# Nanobody substitutions against a bacterial flavin reductase

Target, a bacterial flavin reductase: MVKATDFKNAMSFLSSAVNVVTTMGDAGRHGFTASAVCSVTDTPPTLLVCMNKSSRSHLSFLENKVLCVNVLNAEQEHLANSFASSKLSSDERFKLAEWGALETGAPILKNALVSFDCEISQIQEVGTHTIFICPIVAIQKNQQDQALVYFNRHYHQVGETVFV

Starting nanobody (VHH), 121 residues: QWQLVESGGGLVQAGGSLRLSCTASGRTFDTHRMGWYRQTAGNEREWVAFIWKSGSTLYADSVKGRFTISRDNAKNTVYLQMNSLKPEDTAVYYCARKYWDRRTGRLYAYWGQGTPVTVSS

Backbone model:
């Protein structure tokens, strides 16, 4: 069995996009910072999101049944930190940026690199986490062209093409 | 059989007001979210306003402060009060309900036939 500390250390080298995942509905407006987002299939267009069941907003996502994945651009590290901080209320987090909506009502981050507006079609619990299977019902791509990436426990900026 | 019927559209001068209604008939079931959308010729439908079962609301930026969504659950009716109308508000207005059925894993969406609104300059 792999030790939890060895797992966490090794996983820090799996570079990933940084996202703010949001919801809106009868359980209110909530969001959290996530790197565990993955494309599943394009038929129909679907992504997945993993969320810790101990998060204060976990039940709200289950009740609202919608989410938006807001992929952060390179200038949005402050939002990644704020939506990961337990010191801020939901309302305090959302005041740090401007938000819209598309089809589901889930908050769309103004000037995100891209936003995926989703329903939650299935859930699967695995240990401490829930996997949300999320058909994409709308997409908003903005002008930004540099991504925020998490690697080796630090934020990085990605967007320059390597030419030969 | 499940039906949504919109009404209250028409011709109005800029700066005027209209109140749209959307009444559900036939089989009833709980609805967590209802919404108003609009569509101009040759364009996709765009979201205007949402209302949830709790009474929480959300508005598109283009209508915030001018439009008000409300509901009367006893009548299975959702309203859109449109004030300070502008020519760019000219569209066919649709109401919609979305229902997530966890047992089937399917999202059901029900649309009305639409009610046209024309705002003259």
């Amino acid at each position: 069995m792999v030790k939890a500390t060895d797992f966490k250390n090794a996983m820090s080298f799996l570079s990933s996009a940084v996202n703010v995942v949001t919801t809106m509905g009868d359980a209110g407006r909530h969001g959290f910072t996530a790197s565990a987002v993955c494309s599943v299939t394009d038929t129909p267009p679907t992504l997945l999101v993993c969320m810790n069941k101990s998060s204060r907003s976990h039940l709200s996502f289950l009740e609202n049944k919608v989410l938006c994945v807001n992929v952060l651009n390179a200038e949005q590290e402050h939002l990644a930190n704020s939506f990961a901080s337990s010191k801020l209320s939901s309302d305090e987090r959302f005041k740090l940026a401007e938000w819209g909506a598309l089809e589901t009502g889930a908050p769309i981050l103004k000037n995100a690199l891209v936003s995926f507006d989703c329903e939650i079609s299935q859930i699967q619990e695995v240990g401490t986490h829930t996997i949300f299977i999320c058909p994409i019902v709308a997409i908003q791509k903005n002008q930004q062209d540099q991504a925020l990436v998490y690697f080796n426990r630090h934020y990085h900026q990605v967007g320059e093409t390597v030419f030969v | 059989q499940w039906q949504l019927v919109e009404s209250g559209g028409g011709l109005v001068q800029a700066g005027g007001s209209l109140r749209l209604s959307c009444t559900a008939s036939g089989r009833t079931f709980d609805t967590h979210r209802m919404g108003w959308y609009r569509q101009t010729a040759g364009n996709e439908r765009e979201w205007v306003a949402f209302i949830w079962k709790s009474g929480s609301t959300l508005y598109a930026d283009s209508v915030k402060g001018r439009f008000t969504i409300s509901r009367d659950n006893a009548k299975n009716t959702v309203y859109l009060q449109m004030n300070s109308l502008k020519p760019e508000d000219t569209a066919v207005y649709y109401c919609a309900r979305k229902y997530w059925d966890r047992r089937t894993g399917r999202l059901y969406a029900y649309w009305g036939q639409g009610t046209p609104v024309t705002v003259s300059s």

The site combines target loops around Asp26, Lys65 and Ala101 to Gly105 with strand residues Met24 and Glu119 to Ser121. At the start, the binder's CDR1 meets target Glu103 and Thr104, its CDR2 spans the Asp26 and Gly105 loops, and its CDR3 lies against Lys65 and the Glu119 strand. Numbering is sequential along each chain and follows no antibody scheme.

All structures and outcomes here are computed, and none has been checked by experiment. Each mutant is made from, and compared with, the best design so far, called the baseline.

## Binder side chains facing the Thr104 loop and Lys65

Mutant 1 changes Arg33 to His, Phe50 to Asn and Trp100 to Asp, and is expected to reduce affinity sharply. In the baseline, binder Arg33 in CDR1 hydrogen-bonds to the backbone of target Glu103 and Thr104. Phe50 in CDR2 covers target Glu103 to Gly105, and Trp100 in CDR3 rests on target Lys65, Ile120 and Ser121. The mutant has no reliable placement, so its contacts are unknown, but trading two aromatic rings for small polar groups plausibly sacrifices buried surface.

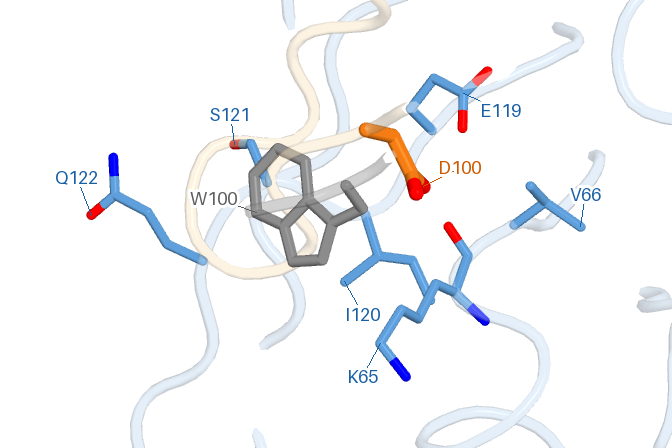
Binder Trp100 to Asp is overlaid on the baseline pose near target Lys65, Ile120 and Ser121, with the old side chain gray, the new one orange and target residues blue. In every panel, a dashed line is a polar contact in that particular model; the text goes by what most predictions agree on, which may be fewer bonds.

Mutant 2 combines Asp30 to Asn, Arg33 to Phe and Lys53 to Asp, with a large predicted loss of affinity. Binder Asp30 in CDR1 has no lasting target contact, while Lys53 in CDR2 makes a backbone hydrogen bond to target Asp26. An aspartate at 53 could bring two negative charges together. With no dependable structure, that cost cannot be separated from the change at 33.

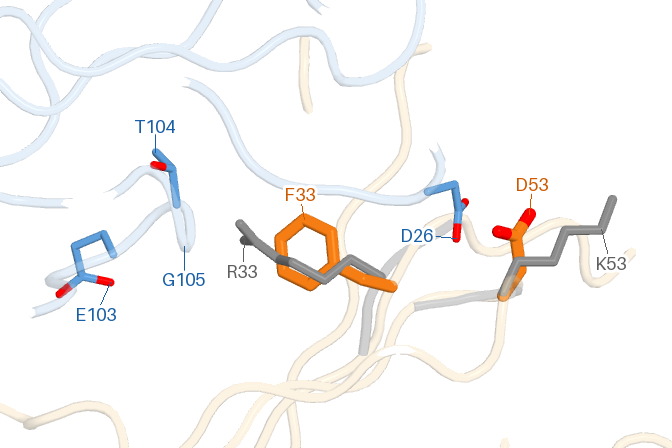
Binder Arg33 to Phe and Lys53 to Asp are shown with target Asp26 and Glu103 to Gly105.

Phe50 to Leu, Ser54 to Ala and Leu107 to Ile make up mutant 3, which is expected to reduce affinity. Binder Ser54 in CDR2 hydrogen-bonds to target Asp26 through both backbone and side chain, and Leu107 in CDR3 leans on target Glu119. The new arrangement is uncertain. These substitutions look mild, but together they remove a flat ring and a hydroxyl and move a branch point, any of which could loosen the fit.

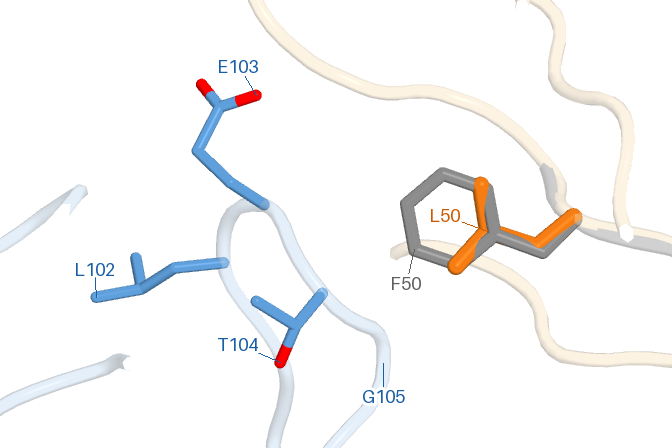
Binder Phe50 to Leu appears beside target Leu102 to Gly105.

Mutant 4 carries Asp30 to Asn, Arg33 to Tyr and Trp100 to Phe, and predicted affinity falls steeply. No trustworthy pose emerges. Tyrosine is unlikely to reproduce arginine's hydrogen bonds to the target backbone, and phenylalanine offers less surface than tryptophan to target Lys65 and Ile120. Keeping an aromatic ring at 100 is not enough in this combination.

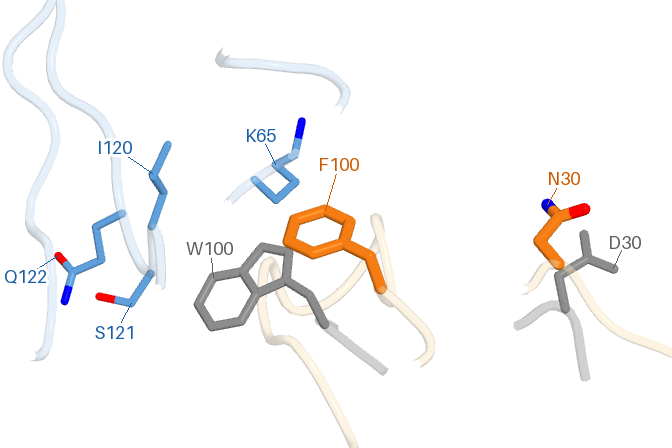
Binder Trp100 to Phe and Asp30 to Asn are drawn with target Lys65, Ile120 and Ser121.

## The CDR3 edge and the neighbouring loops

In mutant 5, Ser56 to Ala, Arg102 to Asp and Gly105 to Ala are together expected to reduce affinity. Binder Ser56 in CDR2 has no stable contact, and in CDR3, Arg102 only grazes target Ile123 while Gly105 grazes target Ser121. Such faint contacts do not explain the loss, and the mutant cannot be placed with confidence.

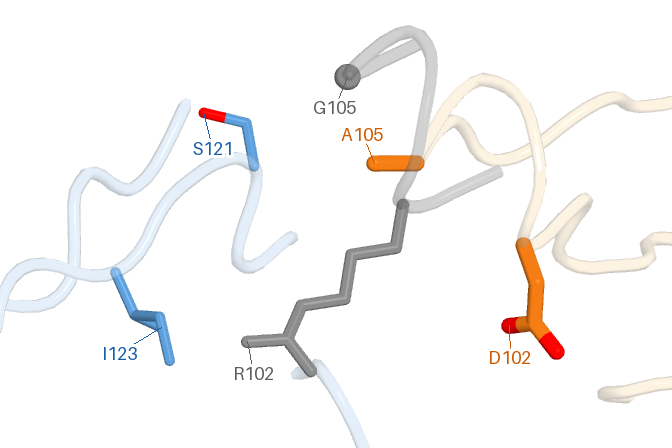
Binder Gly105 to Ala and Arg102 to Asp are shown near target Ser121 and Ile123.

Mutant 6 takes Arg33 to His, Phe50 to Asn and Trp100 to His. A large reduction in affinity is expected, and the binding geometry is unresolved. It differs from mutant 1 only at binder position 100, so the charge of Asp100 is unlikely to be the whole explanation there. Both mutants give up the large rings that cover target Thr104 and Lys65.

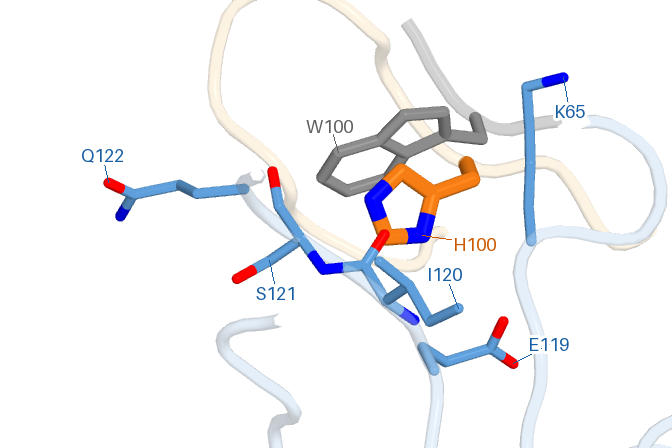
Binder Trp100 to His appears with target Lys65 and Glu119 to Gln122.

Mutant 7, with Arg33 to Thr, Ser54 to His and Arg102 to Val, is predicted to bind far more weakly. Its contacts cannot be assigned. Threonine is probably too short to reach the target backbone as binder Arg33 does, and histidine may not fit where the small serine hydroxyl meets target Asp26.

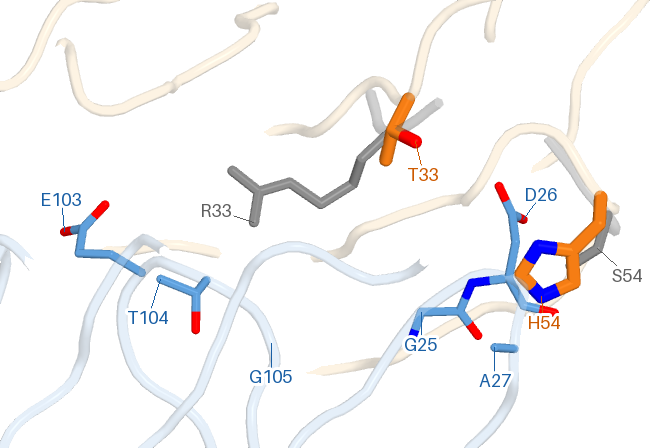
Binder Arg33 to Thr and Ser54 to His are drawn with target Asp26, Glu103 and Thr104.

Ser54 to Pro, Gly105 to Tyr and Leu107 to Phe, combined in mutant 8, are expected to reduce affinity greatly. Proline has neither a backbone NH nor a hydroxyl to donate to target Asp26. The two new CDR3 rings may also crowd target Glu119 and Ser121, although there is no settled pose to confirm this.

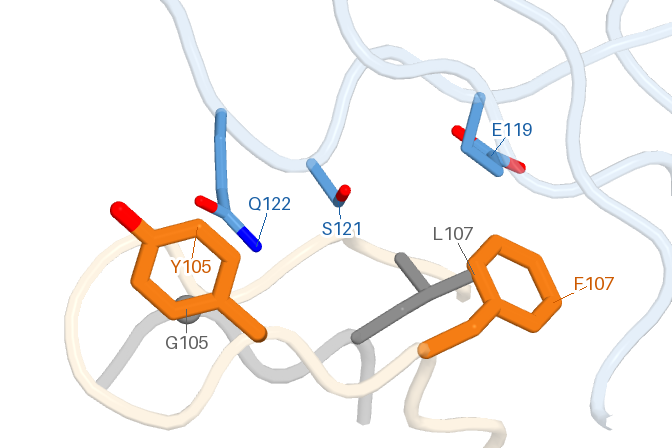
Binder Leu107 to Phe and Gly105 to Tyr are shown beside target Glu119, Ser121 and Gln122.

Mutant 9 introduces Arg33 to His, Arg102 to Leu and Leu107 to Asn, and modelled affinity is much lower. The placement is again unreliable. Histidine lacks arginine's reach toward the target Glu103 and Thr104 backbone, while asparagine takes away nonpolar surface that probably suits the carbon stem of target Glu119.

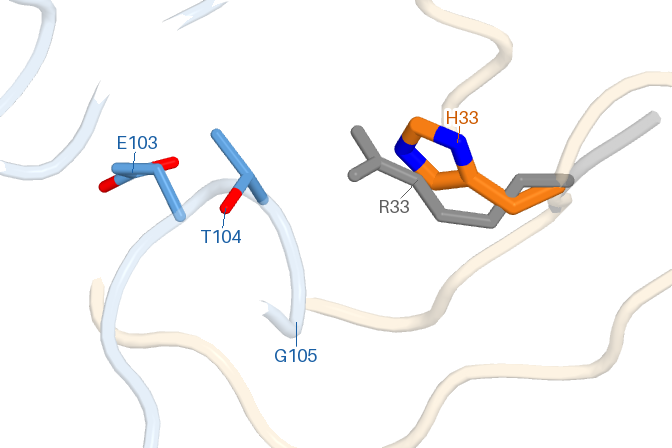
Binder Arg33 to His appears next to target Glu103, Thr104 and Gly105.

## CDR2 and the target's Asp26 loop

Mutant 10 changes Lys53 to Tyr, Ser54 to Tyr and Lys98 to Gly, which is expected to reduce affinity. In the baseline, binder residues 53 and 54 hydrogen-bond to target Asp26, and Lys98 in CDR3 lightly brushes target Glu103 and Glu119. The new contacts are unknown. Removing two positive charges near acidic residues may be costly, as may putting bulky rings into the CDR2 turn.

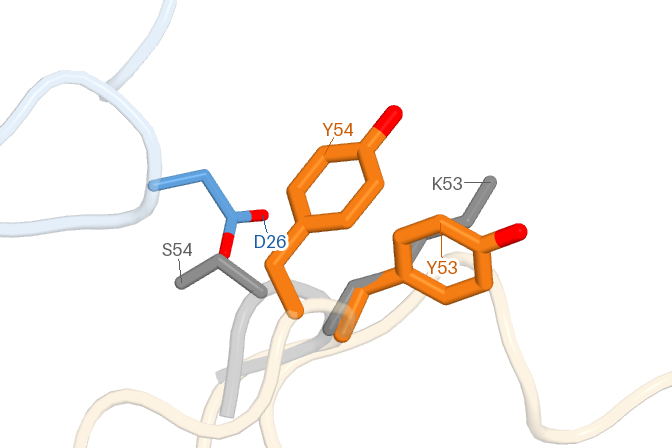
Binder Ser54 to Tyr and Lys53 to Tyr are shown with target Asp26.

For mutant 11, Trp52 to Asn, Lys53 to His and Leu107 to His bring a large predicted drop in affinity. Binder Trp52 bridges two parts of the target, lying against Met24 to Asp26 as well as Gly105. Asparagine could hardly cover both, but the two histidines and an uncertain pose prevent assigning the loss to it alone.

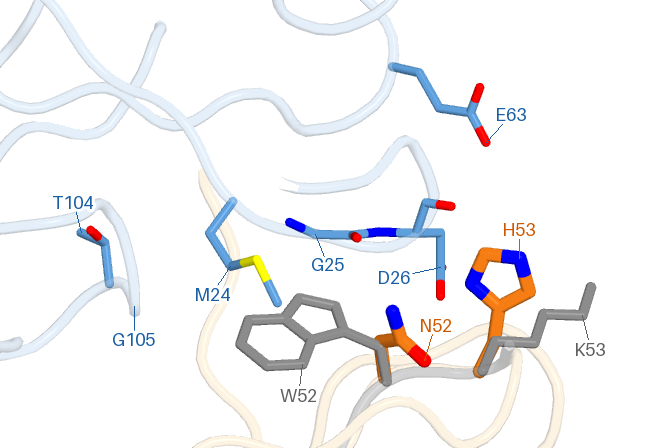
Binder Trp52 to Asn and Lys53 to His are drawn with target Met24, Gly25, Asp26 and Gly105.

## CDR1 and CDR3 at target Thr104 and Ser121

Mutant 12 has Arg33 to Tyr, Ser56 to Ala and Arg102 to Pro, and is expected to reduce affinity severely. It yields no dependable complex. As in mutant 4, tyrosine replaces the arginine that bonds to the target's Thr104 loop, and here proline may also distort CDR3 by restricting its backbone.

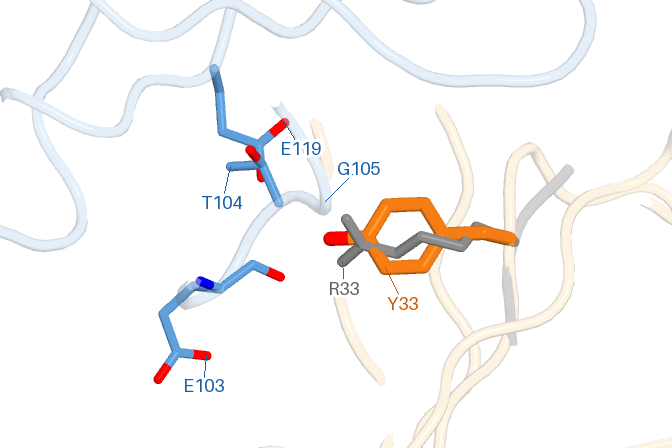
Binder Arg33 to Tyr appears with target Glu103 to Gly105 and Glu119.

Mutant 13 joins Phe29 to Asp with Arg102 to Asp and Gly105 to Ala, and predicted affinity declines. Binder Phe29 in CDR1 makes no persistent target contact, and the mutant's pose is unclear, so contacts offer little explanation. A charge in place of this ring might unsettle CDR1, or the CDR3 pair shared with mutant 5 might carry a cost.

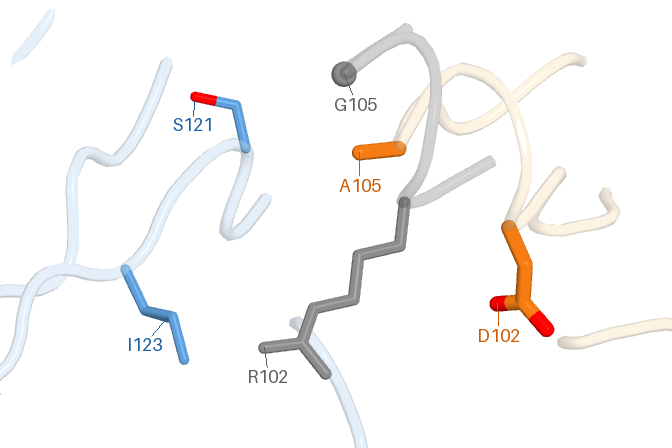
Binder Gly105 to Ala and Arg102 to Asp are drawn beside target Ser121 and Ile123.

Mutant 14 joins Arg33 to Phe with Arg102 to Asp and Gly105 to Ala, and is expected to enhance affinity greatly. Binder Phe33 gives up arginine's hydrogen bonds and lies against target Thr104 and Gly105, where the lack of a glycine side chain can let a flat ring approach the backbone. Binder Ala105 now sits against target Ser121, and Asp102 just reaches target Lys65. Elsewhere, binder Trp47 gains contact with target Gly100 and binder Leu107 with target Thr104, while target Asp26 loses its packing with Trp52 and a hydrogen bond from Ser54.

The same CDR3 pair appears in mutants 5 and 13, which points to Phe33 as the important difference, though it may need those partners. Phe33 also appears in mutant 2, where Asp53 may outweigh any benefit. All three substitutions are carried forward as the new baseline.

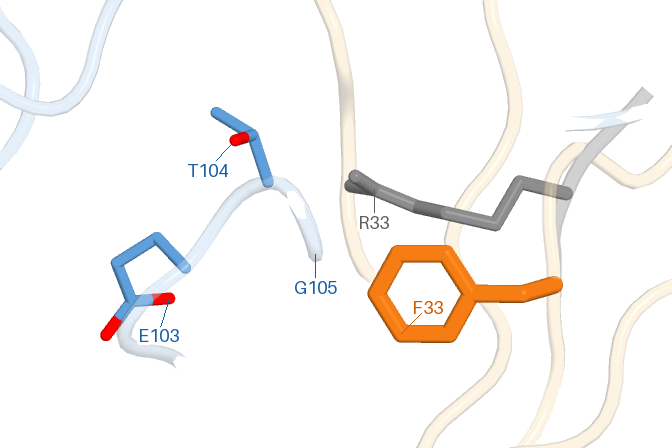
Binder Arg33 to Phe is shown with target Glu103, Thr104 and Gly105.

## The rim near target Met24 and the Glu119 strand

Thr28 to Ser, Asp30 to Asn and Ser56 to Ala, in mutant 15, are expected to leave affinity essentially unchanged. Binder positions 28 and 30 in CDR1 have no regular target contact before or after, and residue 56 skims target Met24 as either serine or alanine. Small changes at this rim seem to be tolerated. The baseline remains mutant 14.

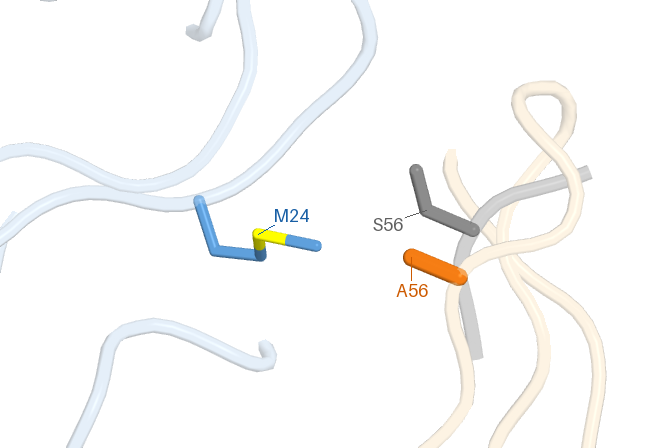
Binder Ser56 to Ala appears beside target Met24.

Mutant 16 changes Phe33 to Trp, Ala105 to Val and Leu107 to Tyr, with a steep fall in expected affinity. In the baseline, binder Phe33 and Leu107 both touch target Thr104, Leu107 also packs against target Glu119 and bonds to it through the backbone, and Ala105 meets target Ser121. Every substitution adds bulk where contact already exists. Crowding is therefore a reasonable inference, though the mutant's own contacts are uncertain.

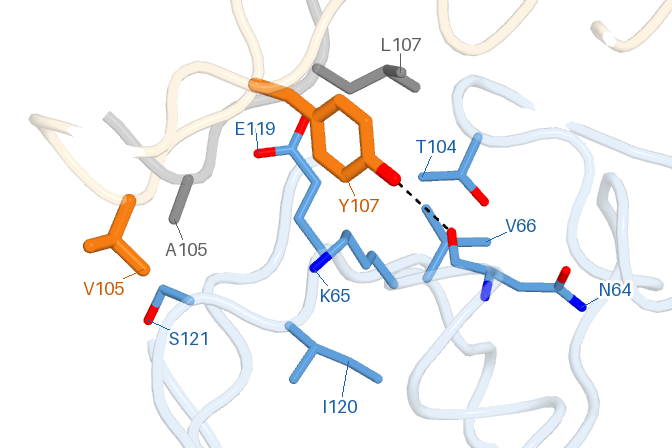
Binder Leu107 to Tyr and Ala105 to Val are drawn with target Lys65, Thr104, Glu119 and Ser121.

Mutant 17 carries His32 to Ile, Trp100 to Glu and Ala105 to His, and is expected to reduce affinity strongly. Baseline His32 in CDR1 rests on target Asn64, and Trp100 now lies against target Lys65 and Glu119. No reliable arrangement is found for the mutant. Glutamate would replace a broad ring with a negative charge near Glu119, and histidine may be too large beside target Ser121.

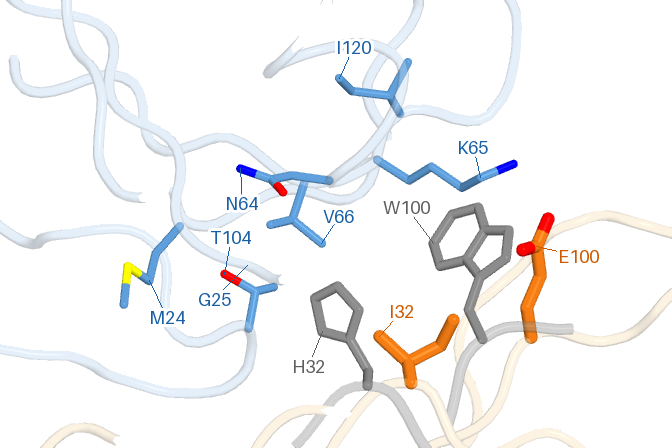
Binder Trp100 to Glu and His32 to Ile are shown with target Asn64, Lys65, Val66 and Ile120.

Mutant 18 combines Thr28 to Ser, Ser56 to Ala and Leu58 to Ala, and is expected to enhance affinity. Binder Leu58 in CDR2 has only glancing contact with target Gly100, Ala101 and Gly105, and Ala58 has no consistent contact at all. Binder Ser28 stays clear of the target, Ala56 still skims target Met24, and Lys53 gains packing against target Asp26.

Mutant 15 shares the substitutions at 28 and 56, so Ala58 is the likeliest contributor, although the two mutants also differ at position 30. Trimming a marginal side chain may let CDR2 settle closer, but the contacts do not establish this. All three substitutions are kept.

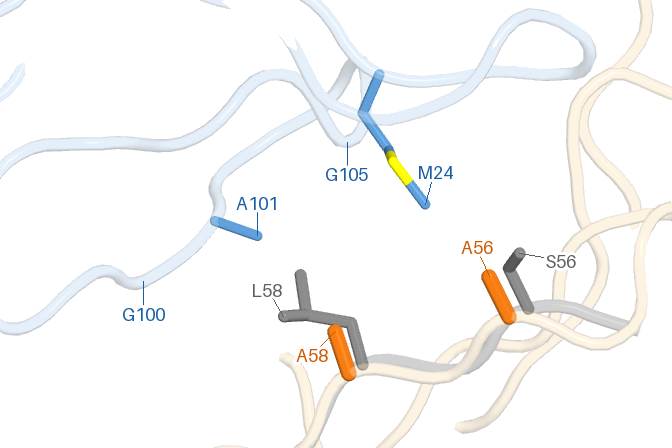
Binder Leu58 to Ala and Ser56 to Ala appear with target Met24, Gly100, Ala101 and Gly105.

## The whole interface

Mutant 18 is the best design overall, with predicted affinity far above that of the start. It carries Thr28 to Ser, Arg33 to Phe, Ser56 to Ala, Leu58 to Ala, Arg102 to Asp and Gly105 to Ala, and its interface is modelled with confidence.

Final nanobody: QWQLVESGGGLVQAGGSLRLSCTASGRSFDTHFMGWYRQTAGNEREWVAFIWKSGATAYADSVKGRFTISRDNAKNTVYLQMNSLKPEDTAVYYCARKYWDDRTARLYAYWGQGTPVTVSS

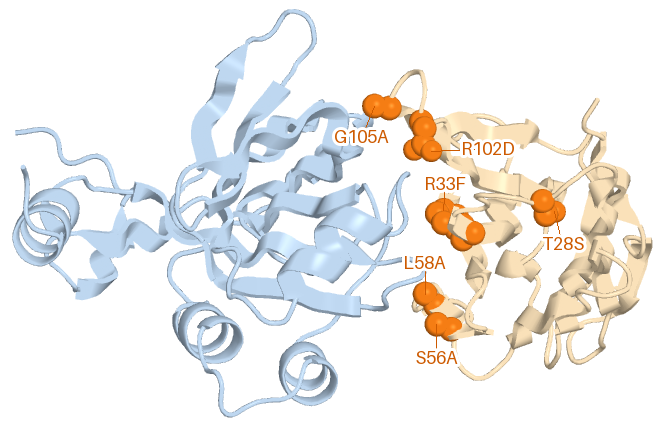
The whole final complex shows the target in pale blue and the binder in pale orange, with side chains that differ from the start as orange spheres.

The predictions favor aromatic cover over the target's Gly100 to Gly105 loop, supplied by binder Phe33, Trp47, Phe50 and Trp52, with Trp52 also reaching target Met24 and Gly25. Alongside, they favor binder His32 against target Asn64, a broad Trp100 against Lys65 and Glu119, a small Ala105 against Ser121, and Leu107 between Thr104 and Glu119. At the rim, a short side chain appears to suit binder position 58.

Polar contacts surround this packing. Binder Tyr37 and Trp47 hydrogen-bond to the backbone of target Leu102 and Ala101, respectively, and binder Lys98 and Arg106 form salt bridges with target Glu103 and Glu119. Binder Asp61 pairs with target Lys110, although it also lies near the like charge of target Glu98.

Because the substitutions come in groups, the warnings apply to combinations. The predictions disfavor sets that shrink the binder's rings at 50, 52 or 100, place acidic or bulky residues at 53 and 54 beside target Asp26, or put large side chains at 105 and 107. At binder position 33, histidine, threonine, tyrosine and tryptophan appear only in mutants with lower predicted affinity, and the favored choice is phenylalanine, accompanied by Asp102 and Ala105 and with Lys53 retained.